An arginine stood on a strand of the target, offering a positive charge beside the nonpolar side chains of a phenylalanine and a leucine. The target was an integrase arm-type DNA-binding domain-containing protein from Gilliamella, and the binder was a nanobody. All structures and changes in binding described here were predicted, not measured.

Target sequence: MAIKTTPLTDTQIKSLKATNKDKKYFDGGGLFLLVKSTGVKFWRFKYKKPISNKETLLSFGKYPEVSLQQARKQRDEARELIKQGIDPQEHKAELEQRKQDEITSTFKKVATDWFKVKSSKGLTEITLKGIWNSLELHIFPYIGNSSI

Starting nanobody: QVQLVESGGGLVQAGGSLRLSCAVSGRISIIRVMGWFRQAPGKEREFVAGIRWNGGSTYVADSAKGRFTISRDNAKNSVYLQMDSLKPEDTALYYCAASRQLIDLEDLDALQFDYWGQGTQVTVSS

A model of the two together, with the target as the first chain:
Amino acid sequence: MAIKTTPLTDTQIKSLKATNKDKKYFDGGGLFLLVKSTGVKFWRFKYKKPISNKETLLSFGKYPEVSLQQARKQRDEARELIKQGIDPQEHKAELEQRKQDEITSTFKKVATDWFKVKSSKGLTEITLKGIWNSLELHIFPYIGNSSI
Amino acid sequence: QVQLVESGGGLVQAGGSLRLSCAVSGRISIIRVMGWFRQAPGKEREFVAGIRWNGGSTYVADSAKGRFTISRDNAKNSVYLQMDSLKPEDTALYYCAASRQLIDLEDLDALQFDYWGQGTQVTVSS
């Protein structure tokens, strides 16, 4: 007898209630909805890493902010990456790092351009150094974590 | 290539306190979330507390809420678990773990963590 996973429906998901334990409800293809004992519902994708074959989880977010259709789309995209030998977790981390690098680079460019303008207007060296030191202490460390 | 080293475990009487430390080294820039997990004999590993590496947000499991506090020392790259009002049920091997995933702290599971310490034993006698 083959083991079958019956796909979830929106009606089922809306009706799911917390129990005294966390419970998993499977949609198939590694996607499941975790219903916490608190009642919060999280989409998770269980898979094996392409190279190491180690079992892992990727979080797709909360229901209903992430719909069943959106969770299935993320699962299918992740499964396609796995077929290509790409770890979806690594792929997601790389995209997040690119976004952070763009933000940091843009902010540094704006700060540098601003600093050049202030320098050309005859501010004292002590004042300019104080402004730059403040940026280094309070702003730059919290925008990015790269040490180049 | 992250290394985690726990310390601070030991034997303590019920009602007592312990502070666990987790020293973090290696490529720290990849870490997004740190967590403490514990495993009692014959039981599954369970989540205890989590902290975002950046921003410092924390979350403590219901079994430990009000008794345990997780914190981070930015200067020392260390994470701490302050355990107060200890009960015999808290007896377990405690693990520090790190994840490179940006995860909702209510959505933590041991399988999301790639880097683990060797654990430090906490034993609470009645």

Residues were numbered sequentially along each chain, without an antibody scheme. The arginine was Arg44, and its neighbours were Phe42 and Leu57. The starting nanobody met this surface with its CDR3 loop.

## Variant 1: R32K and L102R

With R32K in CDR1 and L102R in CDR3, predicted affinity rose. The binder's Arg32 had hydrogen-bonded to target Gln97, whereas Lys32 found no lasting partner. Position 102 only grazed target Glu96, before and after. These contacts did not explain the gain, and neither substitution could be credited alone. Both entered the working design.

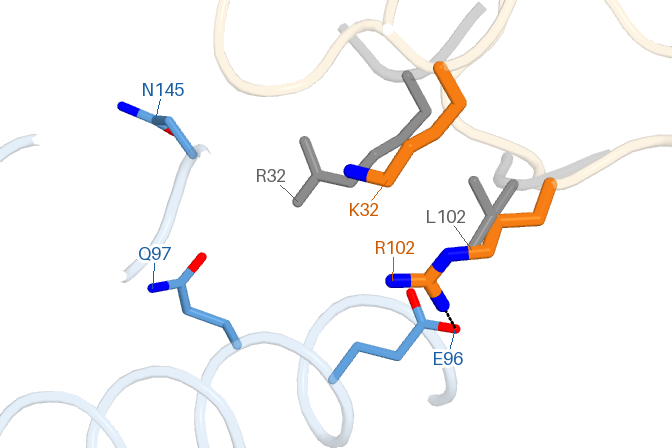
L102R and R32K, with old side chains in gray, new ones in orange, and target Glu96, Gln97 and Asn145 in blue. These views use one predicted model apiece and draw its polar contacts as dashes; the discussion ignores those that don't recur across predictions.

## Variant 2: K32Y

The CDR1 substitution K32Y was predicted to be harmless. Neither lysine nor tyrosine engaged the target steadily, which probably explained why exchanging a charge for a ring mattered little. Lys32 stayed.

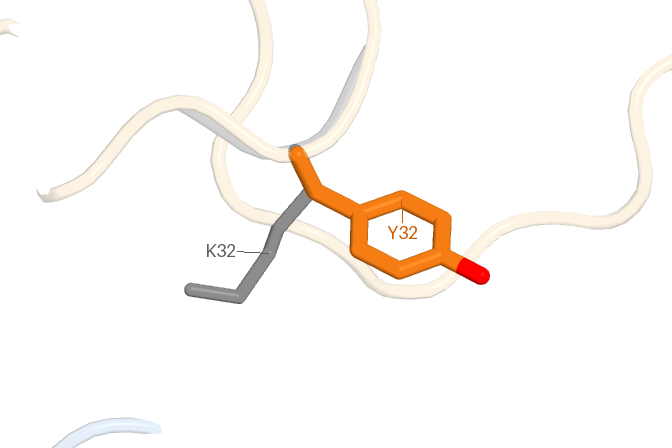
K32Y, with no target residue near enough to draw.

## Variant 3: L111F

Predicted affinity fell with L111F in CDR3. Leu111 had rested along target strand residues Glu55, Thr56 and Leu57, its backbone hydrogen-bonding to Thr56 and to the backbone of Leu57. Phe111 kept only the packing against Leu57. The pose shifted, and the binder's Gln101 and Gln112 also lost contacts with that strand. The ring may have been too bulky to let the backbones meet. Leu111 was retained.

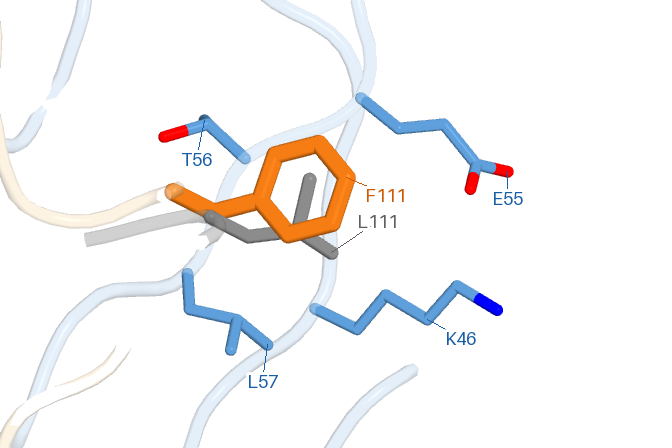
L111F beside target Lys46, Glu55, Thr56 and Leu57.

## Variant 4: E106A

E106A, in CDR3, was predicted to be harmful. Glu106 had lain against target Phe42 and made a backbone hydrogen bond to Lys36, while alanine merely brushed both. Glutamate's methylene groups can cover an aromatic ring, so the loss plausibly reflected shorter reach. The working design kept Glu106.

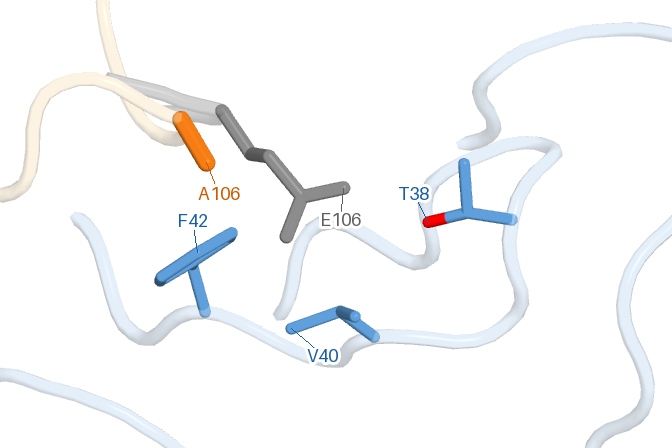
E106A near target Thr38, Val40 and Phe42.

## Variant 5: L108Y and D109I

When L108Y and D109I were combined in CDR3, predicted affinity fell sharply. Leu108 had only skimmed target Arg44, but Asp109 had formed a salt bridge with it and leaned on Leu57. The variant could not be placed reliably, so its contacts were unknown. Removing the charge or adding a bulky ring could each have been responsible. Neither was kept.

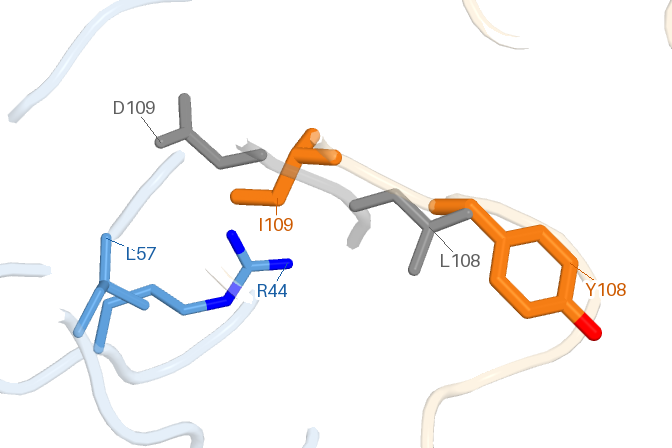
D109I and L108Y with target Arg44 and Leu57.

## Variant 6: Q112F

Q112F, in CDR3, was predicted to be helpful. Gln112 had rested against target Leu57 alone, whereas Phe112 spread across Arg44, Leu57, Leu58 and Ser59. An aromatic ring suits both leucine side chains and the flat charged end of arginine. This broader fit apparently outweighed losses nearby: the binder's Asp107 gave up its hydrogen bond to Ser59, and Leu111 its packing against Glu55 and Thr56. Phe112 joined the working design.

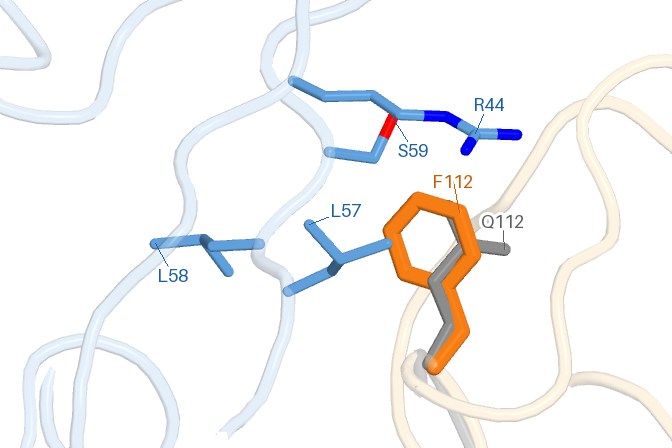
Q112F among target Arg44, Leu57, Leu58 and Ser59.

## Variant 7: L111N and D114Q

The CDR3 pair L111N and D114Q left predicted affinity about level. Asn111 still lay against target Leu57 and hydrogen-bonded to Thr56, but its backbone bonded to Gln89 instead of the strand. Gln114 lost the aspartate's salt bridge to target Lys49. In a shifted pose, the binder's Gln101 left the strand, while Lys32 reached target Gln97 and Asn54 met Tyr142 and Asn145. Gains and losses may have cancelled. The working design was unchanged.

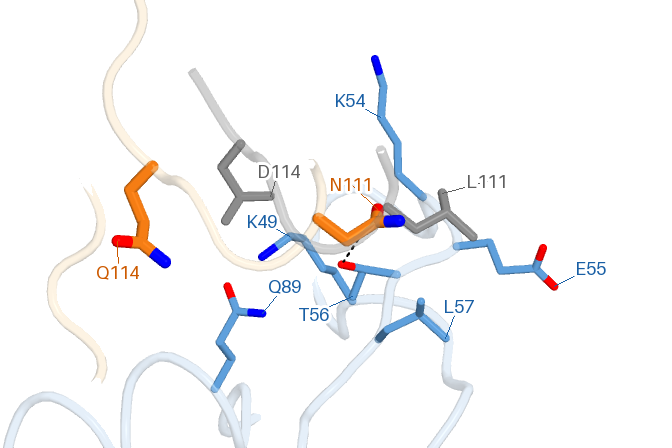
L111N and D114Q with target Lys49, Thr56, Leu57 and Gln89.

## Variant 8: F112D

F112D lowered predicted affinity. Asp112 formed a salt bridge with target Arg44 and still touched Leu57, but lacked the ring's wider coverage. The binder's Asp109 meanwhile lost its own bridge to Arg44, and Gln101 lost contacts with target Leu58 and Ser59. Despite some gains at Asp107 and Leu111, the added acid seemed to compete for an arginine that was already paired. Phe112 stayed.

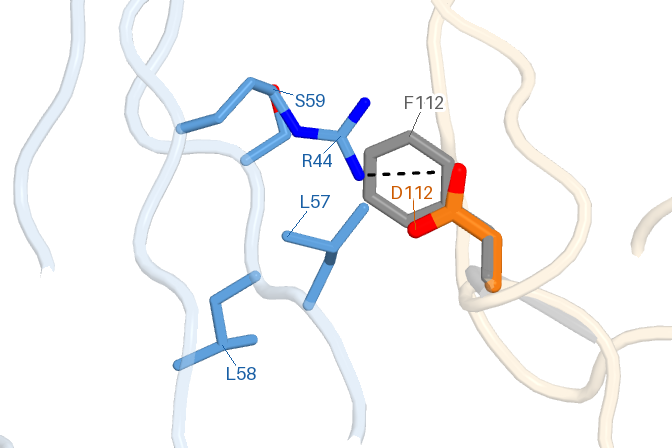
F112D against target Arg44, Leu57, Leu58 and Ser59.

## Variant 9: L111G and F112R

Together, L111G and F112R were predicted to be very harmful. No dependable pose emerged. Both original CDR3 side chains had covered target Leu57. Glycine may have loosened the loop, and arginine may have been repelled by target Arg44, but their effects could not be separated. The pair was dropped.

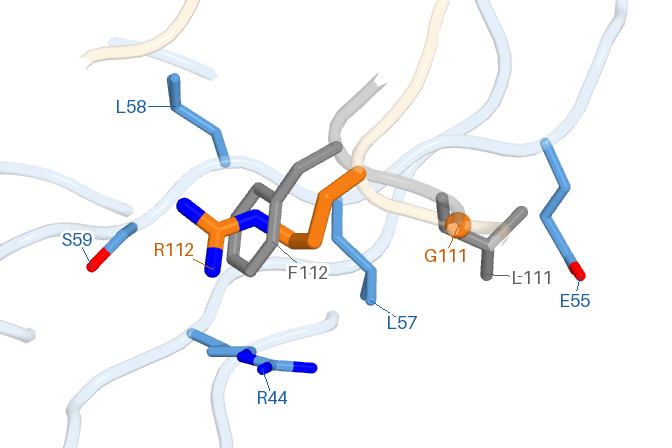
F112R and L111G with target Arg44, Glu55, Leu57, Leu58 and Ser59.

## Variant 10: Q101T

Predicted affinity hardly moved with Q101T in CDR3. Gln101 had hydrogen-bonded to the backbone of target Leu57 and Ser59 and touched Leu58 and Gln89. In a shifted pose, the shorter threonine settled on the target helix at Lys92, Ala93 and Glu96. New contacts from binder Lys32, Arg100 and Arg102 perhaps offset others lost at Asp109, Leu111 and Asp114. Gln101 remained.

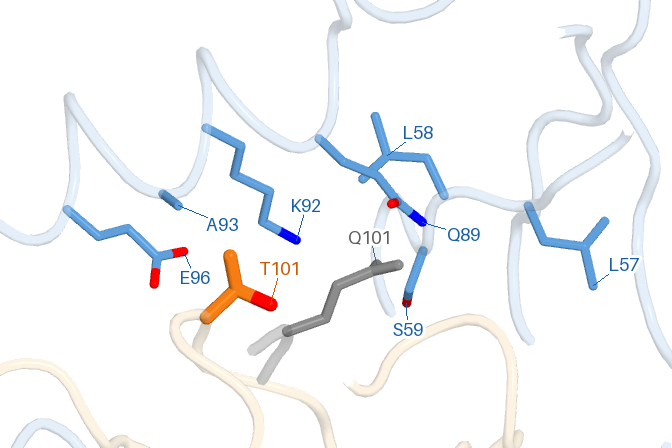
Q101T with target Leu57, Ser59, Gln89, Lys92, Ala93 and Glu96.

## Variant 11: F113W

F113W, late in CDR3, brought a steep fall in predicted affinity. Phe113 had scarcely reached target Lys54, and Trp113 had no consistent partner, so direct contacts did not explain it. Elsewhere, the binder's Asp107 lost its backbone hydrogen bond to Arg44, and Asp114 its salt bridge to Lys49. Binder Lys32 and Arg100 gained polar contacts, but Arg100 also approached the like charge of target Lys49. The larger ring may have reshaped the loop. Phe113 was kept.

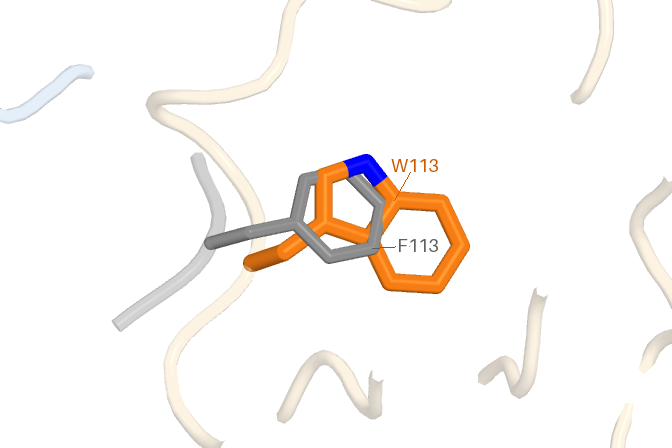
F113W, with no target residue within drawing range.

## Variant 12: N54S and D107N

N54S in CDR2 with D107N in CDR3 was predicted to be harmless. Ser54 lost only a glancing contact with target Asn145. Asn107 preserved the packing against target Phe42 and the backbone hydrogen bond to Arg44, while replacing the salt bridge with hydrogen bonds to Arg44 and Ser59. Shape and hydrogen bonding therefore seemed sufficient here without the charge. Neither substitution was adopted.

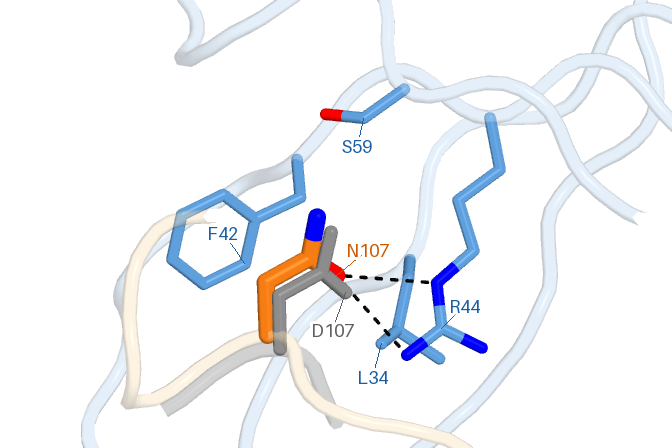
D107N beside target Leu34, Phe42, Arg44 and Ser59.

## Variant 13: E106D and D114F

Predicted affinity fell a long way with E106D and D114F in CDR3. Asp106 still touched target Phe42 but lost the backbone hydrogen bond to Lys36. Phe114 lay against target Lys49 without pairing its charge. The binder's Asp104 also lost its salt bridge to Lys62, and Arg100 switched from target Glu90 to Glu94. Losing the Lys49 bridge had been tolerated in variants 7 and 10, so that alone seemed an insufficient explanation. Both substitutions were discarded.

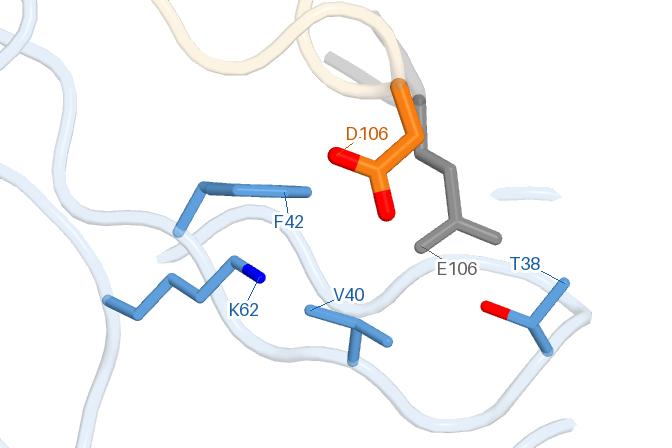
E106D near target Thr38, Val40, Phe42 and Lys62.

## Variant 14: Q101P and D107P

The CDR3 substitutions Q101P and D107P were predicted to be severely harmful, and the complex could not be modelled with confidence. Gln101 had bonded to the target strand, and Asp107 had held target Arg44 through both backbone and side chain. Proline lacks a polar side chain and an amide hydrogen, and it restricts the backbone, so either substitution might have disrupted the loop. Neither was carried forward.

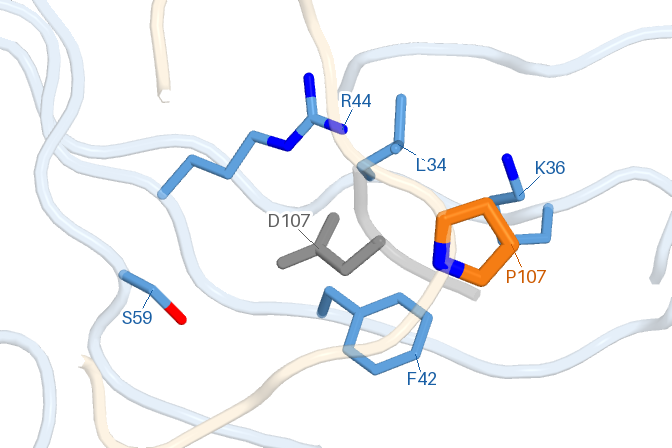
D107P laid onto the earlier design's pose, with target Leu34, Lys36, Phe42, Arg44 and Ser59.

## Variant 15: Q101Y and D104E

With Q101Y and D104E in CDR3, predicted affinity fell. Tyr101 touched target Leu58, Gln89 and Lys92 and hydrogen-bonded to Gln89, but gave up glutamine's bonds to the strand backbone. Glu104 stayed on target Phe42 yet lost the salt bridge to Lys62, despite keeping its charge. The pose moved, adding some contacts but parting binder Asp114 from target Lys49. Either larger side chain might have spoiled the fit, and both were set aside.

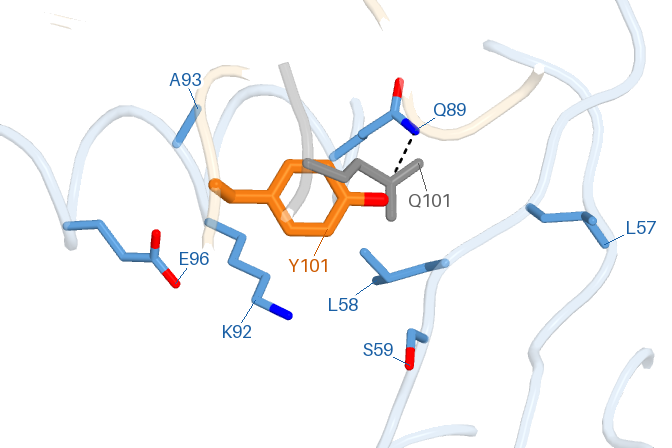
Q101Y with target Leu57, Leu58, Ser59, Gln89 and Lys92.

## Variant 16: R102E and F112T

Combining R102E and F112T in CDR3 was predicted to be harmful. Arg102 had only brushed target Ser59, Glu96 and Ser147, and Glu102 held no stable contact. Thr112 reached just Leu57, although binder Asp107 regained its hydrogen bond to Ser59 and Leu111 its packing against Thr56. Loss of the ring was a likely cause, consistent with variants 6 and 8, but the charge reversal could have contributed. The working design stood.

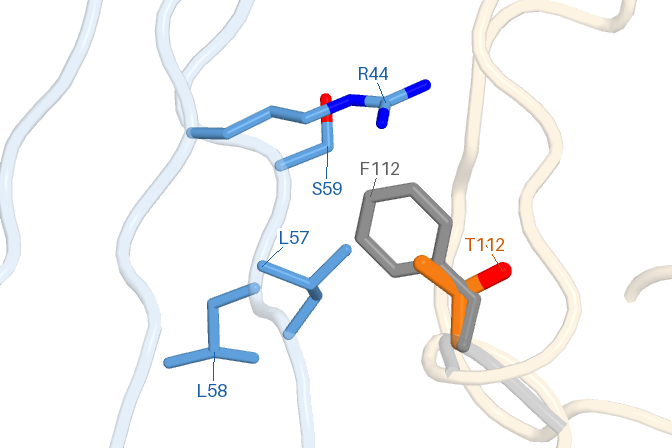
F112T against target Arg44, Leu57, Leu58 and Ser59.

## The final design and the target's preferences

The best design was variant 6, carrying R32K, L102R and Q112F. Its predicted affinity was far above that of the start, and its interface was modelled with confidence.

Final nanobody: QVQLVESGGGLVQAGGSLRLSCAVSGRISIIKVMGWFRQAPGKEREFVAGIRWNGGSTYVADSAKGRFTISRDNAKNSVYLQMDSLKPEDTALYYCAASRQRIDLEDLDALFFDYWGQGTQVTVSS

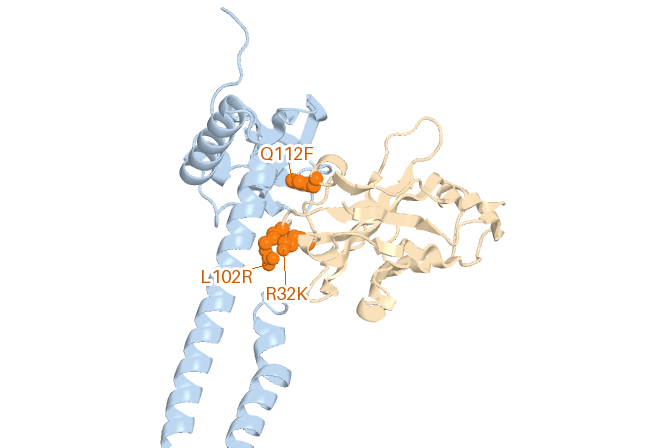
The whole final complex, with the target in pale blue, the binder in pale orange and side chains that differ from the start as orange spheres.

The predictions favored an interface carried by CDR3. Their clearest preference was phenylalanine at binder position 112, covering target Arg44 and Leu57 through Ser59. Around it they favored Asp109 paired with target Arg44, and Asp104, Glu106 and Asp107 gathered on target Phe42, with asparagine apparently acceptable at 107. The binder's Gln101 and Leu111 hydrogen-bonded along the target strand, although threonine at 101, or asparagine at 111 alongside D114Q, was tolerated in a shifted pose. Salt bridges ran from binder Arg100, Asp104 and Asp114 to target Glu90, Lys62 and Lys49, respectively.

The predictions disfavored enlarging Leu111 to phenylalanine or Phe113 to tryptophan, trimming Glu106 to alanine, and placing aspartate at 112. On the less certain evidence of paired substitutions, they also argued against prolines at 101 and 107, glycine and arginine at 111 and 112, larger residues at 101 and 104, and hydrophobic replacements for the acids at 109 and 114.